The target was the protein component of ribonuclease P, the enzyme that trims precursor tRNA. The site was a stretch of strands and neighboring helices, where aromatic and aliphatic side chains lay among lysines and arginines.

Target sequence: MHKKLRLRNRADFNRIYRFGKSFANRQLVVYWSNKPDIERFRLGVSASKKIGNAVVRNRMRRLLKEIVRLHEAEIRDHVDLILIVRSGAVGMEYKELEKSVLHVLRKASLLRASGR

The starting binder was a nanobody: EVQLLESGGGLVQPGGSLRLSCAASGFSLSSYQMSWVRQAPGKGPEWVSGIIAAYGVIYYADSVQGRFTISRDNSKNTLYLQMNSLRAEDTAVYYCARRQIVSPDSDEPQEGTESRGQGTLVTVSS

Backbone model:
């Protein structure tokens, strides 16, 4: 995923956790906050030790980043978002996890309207 | 009744350490987003650390990263902030804050409301 579309600063993560809205399904939590001064969006991904060892966590982070990269055009502008991996996502393959990512993004109104 | 009672503040020299406690009653710490917020004289609030236990998330402000450690003891329903290598700019009233988290049973996005205790004063001065 392109570095310009990545959340990198602790202050930005803290602001989103503190003031952002959230939605959860069994696999993921999304936290998000409007950010009018950025052109597109920025993504953070969190995978805690609760979901598995370093191999598992790194795999989950890579899958989420790849899914978001491939759907980048569908994500709305002016938003920071954090995806948190839950235990229900562990062991999922790309297509199953992709459905779950799109589900939380849709429920959070983070997807652009179709054909717009 | 929901209560948050901070303690452990005091006067300490630069480079010293303090441990703050927040005794929670009326709810379980593990079901909420918990944080430490400080407010220095004449300044706005700063969220210095937080924990979302259900999701395994811990975060720190850049100003305290590596010096402060948030932790909890579920058996005592108590949140802690271990403050090491204290500096004069750490002088503030420190509040324990609670914020709701979203439930997987919810069908709608949620905004959490925040409540705080009365605070405990930390003064770092030589």
């Amino acid at each position: 995923m392109h570095k310009k579309l990545r959340l990198r600063n602790r202050a930005d993560f803290n602001r989103i956790y503190r003031f952002g809205k959230s939605f959860a399904n069994r696999q993921l939590v999304v936290y998000w906050s409007n950010k009018p001064d950025i052109e597109r969006f920025r993504l953070g991904v969190s995978a805690s030790k609760k979901i598995g060892n370093a191999v598992v966590r790194n795999r989950m982070r890579r899958l989420l980043k790849e899914i978001v990269r491939l759907h980048e055009a569908e994500i709305r502008d002016h938003v920071d978002l954090i995806l948190i991996v839950r235990s229900g996502a562990v062991g999922m393959e790309y297509k199953e996890l992709e459905k779950s990512v799109l589900h939380v993004l849709r429920k959070a109104s983070l997807l652009r309207a179709s054909g717009r | 009744e929901v209560q948050l009672l901070e303690s452990g503040g005091g006067l300490v020299q630069p480079g010293g350490s303090l441990r703050l406690s927040c005794a929670a009653s009326g709810f379980s710490l593990s079901s909420y987003q918990m944080s430490w917020v400080r407010q220095a004289p004449g300044k706005g609030p700063e969220w210095v650390s937080g924990i979302i236990a259900a999701y395994g998330v811990i975060y720190y402000a850049d100003s305290v990263q590596g010096r402060f450690t948030i932790s909890r003891d579920n058996s005592k329903n108590t949140l802690y902030l271990q403050m090491n290598s204290l500096r004069a700019e750490d002088t503030a009233v420190y509040y324990c804050a609670r914020r709701q988290i979203v439930s997987p049973d919810s069908d709608e996005p949620q905004e959490g409301t925040e409540s705080r205790g009365q605070g405990t004063l930390v003064t770092v001065s030589s």

Numbering ran sequentially along each chain, with no antibody scheme. All structures and binding outcomes were computed rather than measured.

At the start, the binder's CDR2 loop lay against target Y17, Y31 and I84. CDR3 ran along target K21 to F23, and the framework met target R10, N14 and R18.

## Variant 1: D107S+E108Q+Q110H

Within the binder, D107S+E108Q+Q110H increased predicted affinity, and this variant became the running best. In CDR3, S107 lost a backbone hydrogen bond to target K107, Q108 still grazed target F23, and H110 kept the backbone bond to target S22. These contacts did not explain the gain.

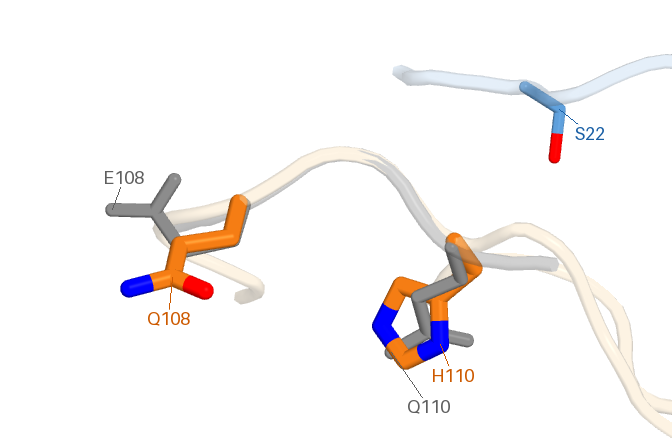
Q110H and E108Q near target S22, with old side chains gray, new ones orange and target residues blue. Throughout, dashed lines are the polar contacts of just the one model drawn; the text counts only contacts that most of the models share.

## Variant 2: I58T+Q108W

For modelled binding, I58T+Q108W was beneficial, and both swaps were carried forward. Neither T58 in CDR2 nor W108 in CDR3 held a lasting contact. The binder shifted, bringing framework W47 against target N14 while its R99 lost hydrogen bonds to the backbone of target Y17 and G20. The benefit may have been indirect.

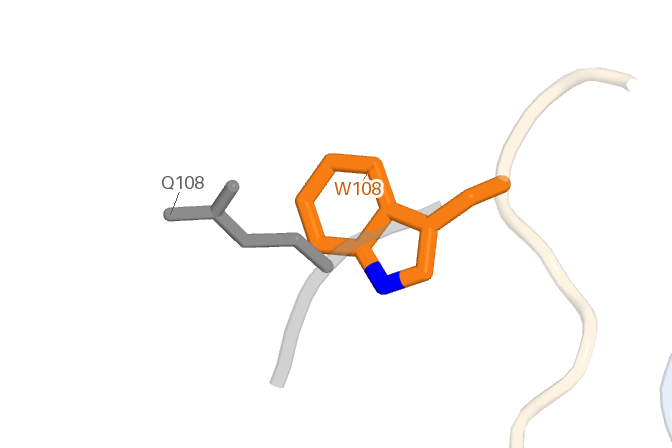
Q108W, with the old binder overlaid on the new pose and no target residue near enough to draw.

## Variant 3: Y55F+V57I+H110V+E111D

The predicted effect of Y55F+V57I+H110V+E111D was strongly unfavorable. In CDR2, F55 lacked the tyrosine hydroxyl and lost target I84, though it still met target V29 and Y31. The larger I57 kept valine's partners, target Y17 and I84. Neither CDR3 position engaged the target, and no single swap could be blamed.

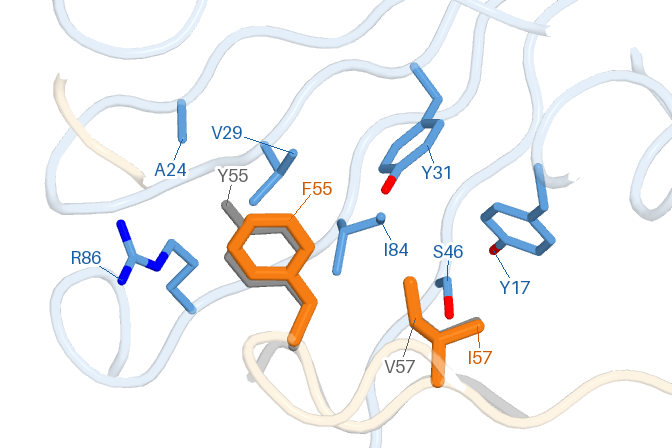
Y55F and V57I among target Y17, V29, Y31 and I84.

## Variant 4: Q33P+I52L+S107P

The Q33P+I52L+S107P variant's computed affinity fell sharply, and no reliable complex emerged. Binder I52 had rested on target Y17 and Y31, which Q33 in CDR1 also brushed. Leucine's different branching may have fitted those rings poorly, or the prolines may have distorted their loops.

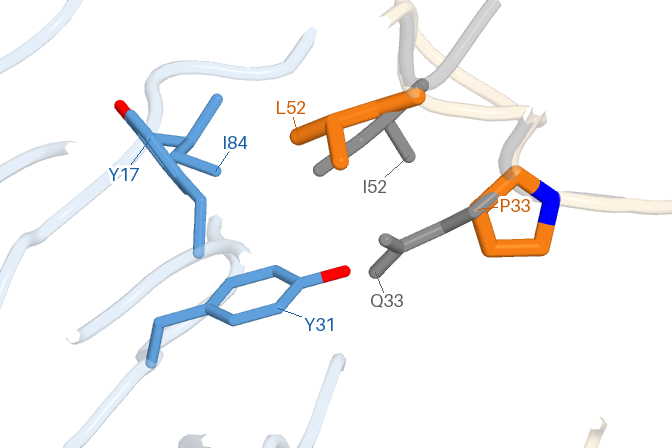
I52L and Q33P overlaid on the earlier pose, beside target Y17, Y31 and I84.

## Variant 5: Q33Y+Y55I+G56W

Q33Y+Y55I+G56W was predicted to perform far worse than the running best. The binder adopted a different pose, with Y33 against target N14, Y17 and R18, and W56 against target K49. Position 55 left target V29, Y31 and I84 for S46. The new contacts apparently could not make up for the old hydrophobic fit.

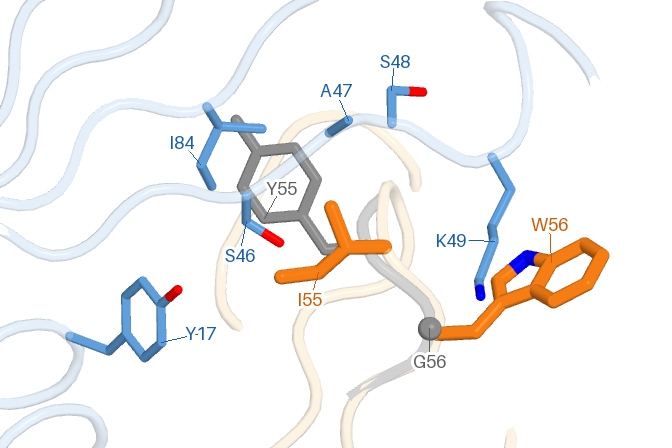
Y55I and G56W near target S46, S48 and K49, with the old binder overlaid on the new pose.

## Variant 6: S107D+H110Q

The S107D+H110Q change decreased the binder's expected affinity. It restored two starting CDR3 residues, and neither position touched the target consistently before or after. The result agreed with variant 1, but again the contacts offered no reason.

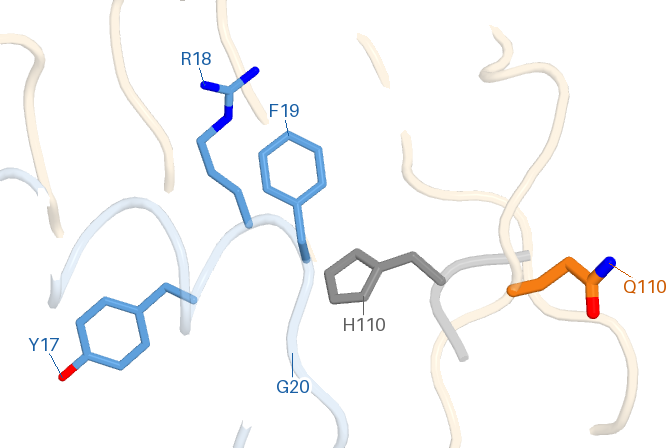
H110Q with target Y17, R18, F19 and G20.

## Variant 7: I52V+P104N+D105E

For predicted binding, I52V+P104N+D105E was very harmful. The shorter V52 lost target Y17 and only skimmed target Y31, which binder Y55 also left. In CDR3, N104 lacked proline's backbone bond to target A24, and E105 made only glancing contacts. Loosening in either loop could have accounted for the loss.

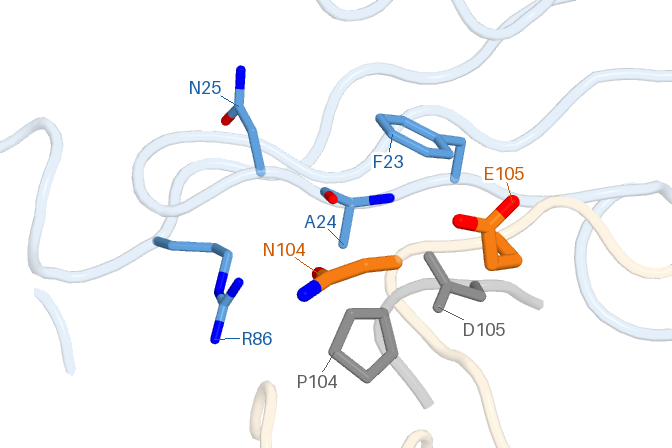
P104N and D105E beside target F23, A24, N25 and R86.

## Variant 8: V57I+H110V

The computed effect of V57I+H110V was unfavorable. Binder I57 stayed on target Y17 but lost I84, while position 110 remained unengaged, so the extra bulk at 57 may have fitted poorly. Variant 3 had included both swaps and fared worse still, suggesting a further cost from Y55F+E111D.

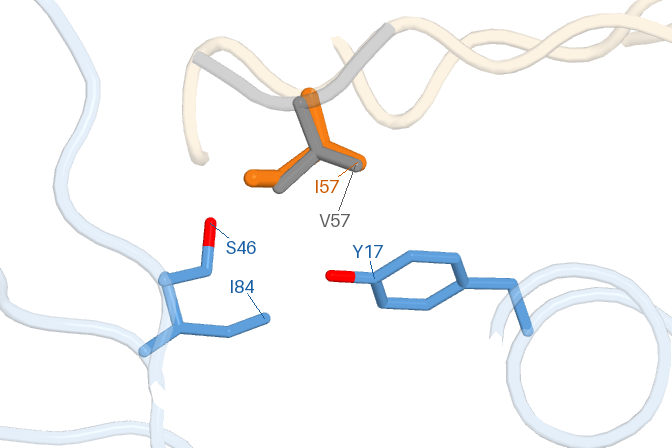
V57I beside target Y17, S46 and I84.

## Variant 9: S107D+P109A

The S107D+P109A variant's modelled affinity decreased. Neither CDR3 position had been anchored to the target, and afterward D107 merely brushed target F23. Aspartate at 107 had also accompanied the loss in variant 6, but it was never tested alone, and the contacts left the cause open.

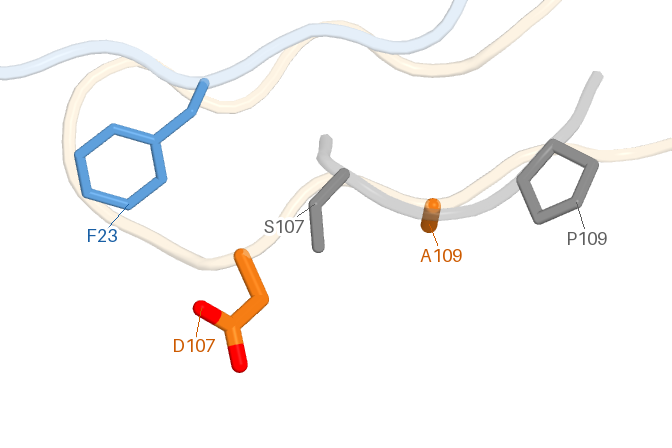
S107D and P109A near target F23, with the old binder overlaid on the new pose.

## Variant 10: G56N+V57A+S107Q+P109V

In the predictions, G56N+V57A+S107Q+P109V performed much worse than the running best, and its placement was uncertain. Alanine removed carbons with which binder V57 had met target Y17 and I84. Replacing G56, close to target S48 and K50, may also have restricted the CDR2 turn.

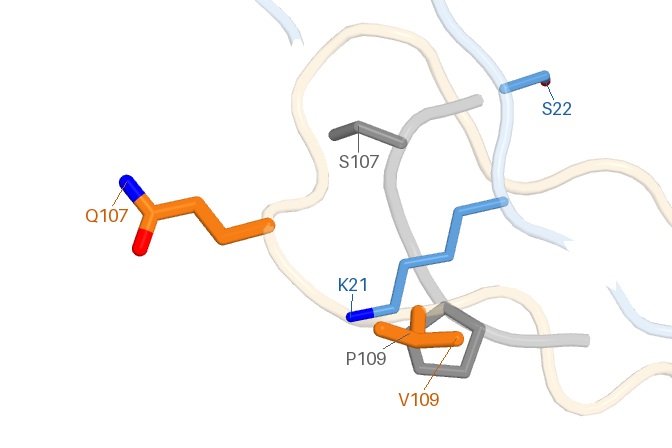
P109V and S107Q overlaid on the earlier pose, near target K21 and S22.

## Variant 11: I52W+G56L+Y59T+S106H

Within the binder, I52W+G56L+Y59T+S106H greatly decreased predicted affinity and left no trustworthy pose. Binder Y59 had lain across target N14, Y17 and R18, a span threonine was unlikely to cover. Tryptophan at 52 may have crowded target Y17 and Y31. The fate of binder S106's backbone bond to target S22 was unknown.

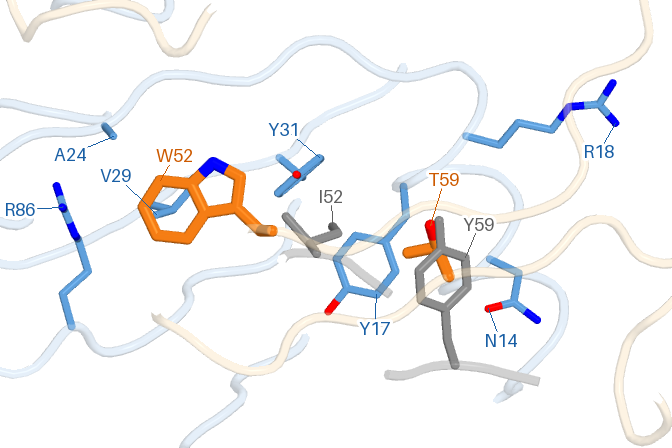
Y59T and I52W with target N14, Y17, R18 and Y31.

## Variant 12: I52M+A53Q+Y59V+W108Q

For computed binding, I52M+A53Q+Y59V+W108Q was severely harmful, and the binder could not be placed with confidence. Its A53 and W108 had made little or no contact, whereas I52 and Y59 both pressed on target Y17. Exchanging that pair for flexible methionine and small valine plausibly undermined the fit.

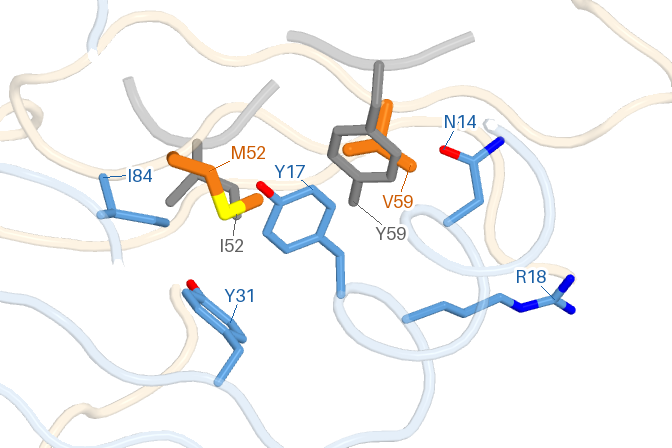
Y59V and I52M among target N14, Y17, R18, Y31 and I84.

## Variant 13: A54E+Y55A+S106V+P109G

The predicted effect of A54E+Y55A+S106V+P109G was favorable, making it the running best. Where A54 had grazed target K50, E54 formed salt bridges with target K50 and R86 and a backbone hydrogen bond to K50. A55 gave up the ring's hydrophobic contacts but bonded through its backbone to target S48.

As the pose shifted, binder Q33, I52 and V57 gained packing against target Y31, I84 and S46, respectively. In CDR3, V106 lost the backbone bond to target S22, and G109 stayed unengaged. Charge pairing and a closer CDR2 fit probably helped, though no swap was isolated.

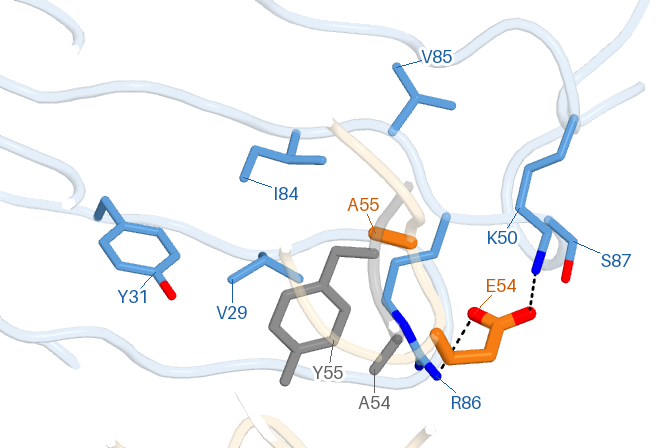
Y55A and A54E with target V29, Y31, K50, I84 and R86.

## Variant 14: Y59W+D105R

The Y59W+D105R variant's expected affinity dropped steeply. W59 still met target N14 and Y17, but R105 lost aspartate's backbone bond to target A24. The binder shifted, separating its W47 from target N14 and its I52 from target I84. The larger ring, or added positive charge near a basic surface, may have displaced it.

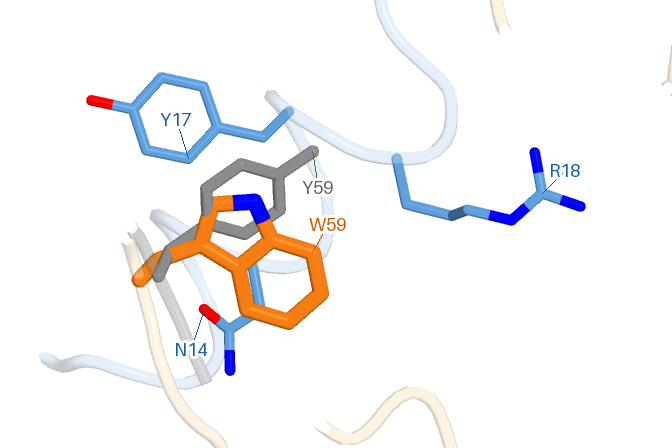
Y59W beside target N14, Y17 and R18.

## Variant 15: V57I+P104D+V106S

V57I+P104D+V106S was computed to perform far worse than the running best. Binder P104 had nestled against target N25, R26 and R86, whereas D104 met target F23. I57 traded target Y17 and S46 for S48, and S106 lost valine's light contacts. In the shifted pose, binder E54's salt bridge to target K50 broke, suggesting that both loops had been unsettled.

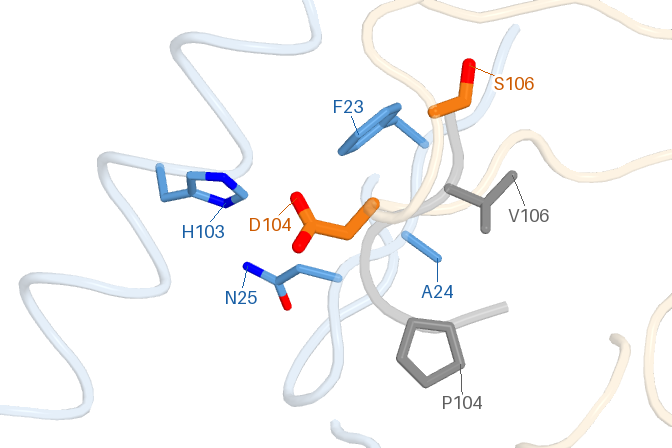
P104D and V106S near target F23, A24 and N25, with the old binder overlaid on the new pose.

## Variant 16: V102P+P104D+W108E

The V102P+P104D+W108E change sharply decreased modelled affinity. P102 lost target V29, and D104 only grazed target A24. In the running best, W108 had come to lie on target K21 and S22, with a backbone bond to S22. E108 instead formed a salt bridge with target K21, while binder E54 lost its bridge to target K50. The new charge pair apparently did not offset the losses.

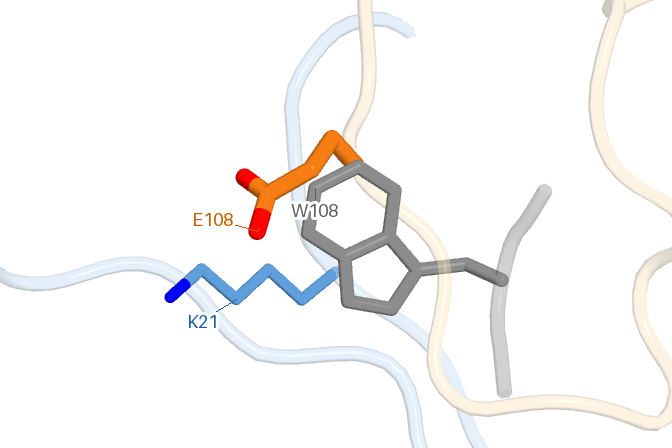
W108E beside target K21, with the old binder overlaid on the new pose.

## Variant 17: E54S+V57T+R99D+P104G

For predicted binding, E54S+V57T+R99D+P104G was highly damaging, and no dependable pose was found. The swaps removed E54's charge, put a hydroxyl at hydrophobic position 57 and took away P104's ring. They also replaced binder R99, which had hydrogen-bonded to the backbone of target Y17 and R18. Any of these could have mattered.

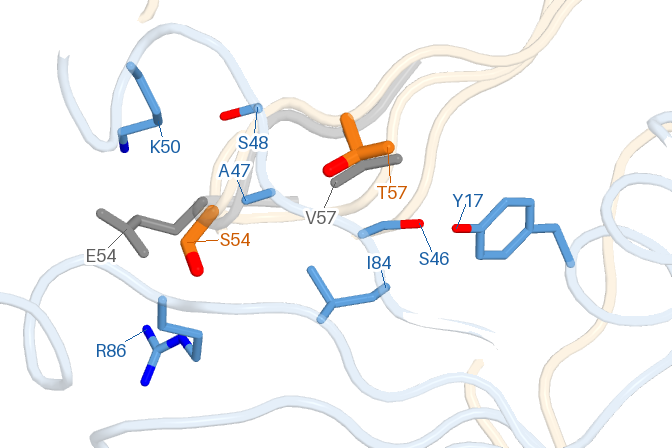
E54S and V57T overlaid on the earlier pose, with target Y17, K50, I84 and R86.

## Variant 18: Q100E+V106S+W108E

The computed effect of Q100E+V106S+W108E was strongly unfavorable. All three CDR3 positions disengaged, and the pose shifted. Binder Q100 had hydrogen-bonded to the backbone of target G20 and S22, probably as a donor, a role charged glutamate could not fill. W108's hold on target K21 and S22 also disappeared.

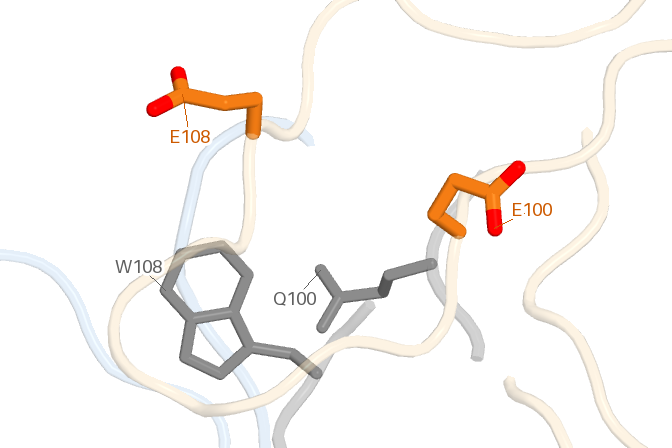
W108E and Q100E, with the old binder overlaid on the new pose and no target residue near enough to draw.

## The overall best design

Variant 13 was the overall best, predicted to bind far better than the start. Relative to that design, it carried A54E+Y55A+I58T+S106V+D107S+E108W+P109G+Q110H.

Final sequence: EVQLLESGGGLVQPGGSLRLSCAASGFSLSSYQMSWVRQAPGKGPEWVSGIIAEAGVTYYADSVQGRFTISRDNSKNTLYLQMNSLRAEDTAVYYCARRQIVSPDVSWGHEGTESRGQGTLVTVSS

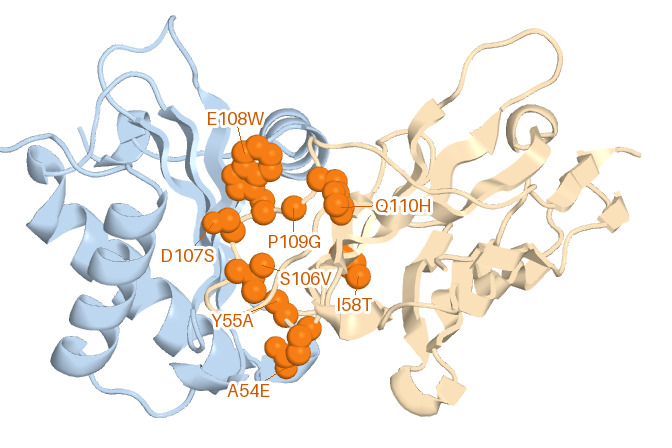
The final complex, with the target pale blue, the binder pale orange and side chains that differ from the start as orange spheres.

Because swaps always came in groups, each preference was an inference. The predictions favored branched hydrophobes, binder I52 and V57, against target Y17 and I84, with binder Q33 on target Y31 and binder Y59 across target N14 and Y17. They favored an acidic residue at 54, paired with target K50 and R86, alongside a small residue at 55. Framework W47, Y60, D62 and Q65 held the target helix from R10 to R18 but were never varied.

In CDR3, the predictions favored the hydrogen-bond donors R99 and Q100 facing the target backbone, and nonpolar packing from V102, P104 and W108. The backbone at binder 105 and 108 paired with target A24 and S22. They disfavored variants that reshaped binder 52, 57 or 59, replaced G56, or put acids at 99, 100, 104, 107 or 108. Although the site was basic, the predictions favored added negative charge only where it found partners and the surrounding packing held.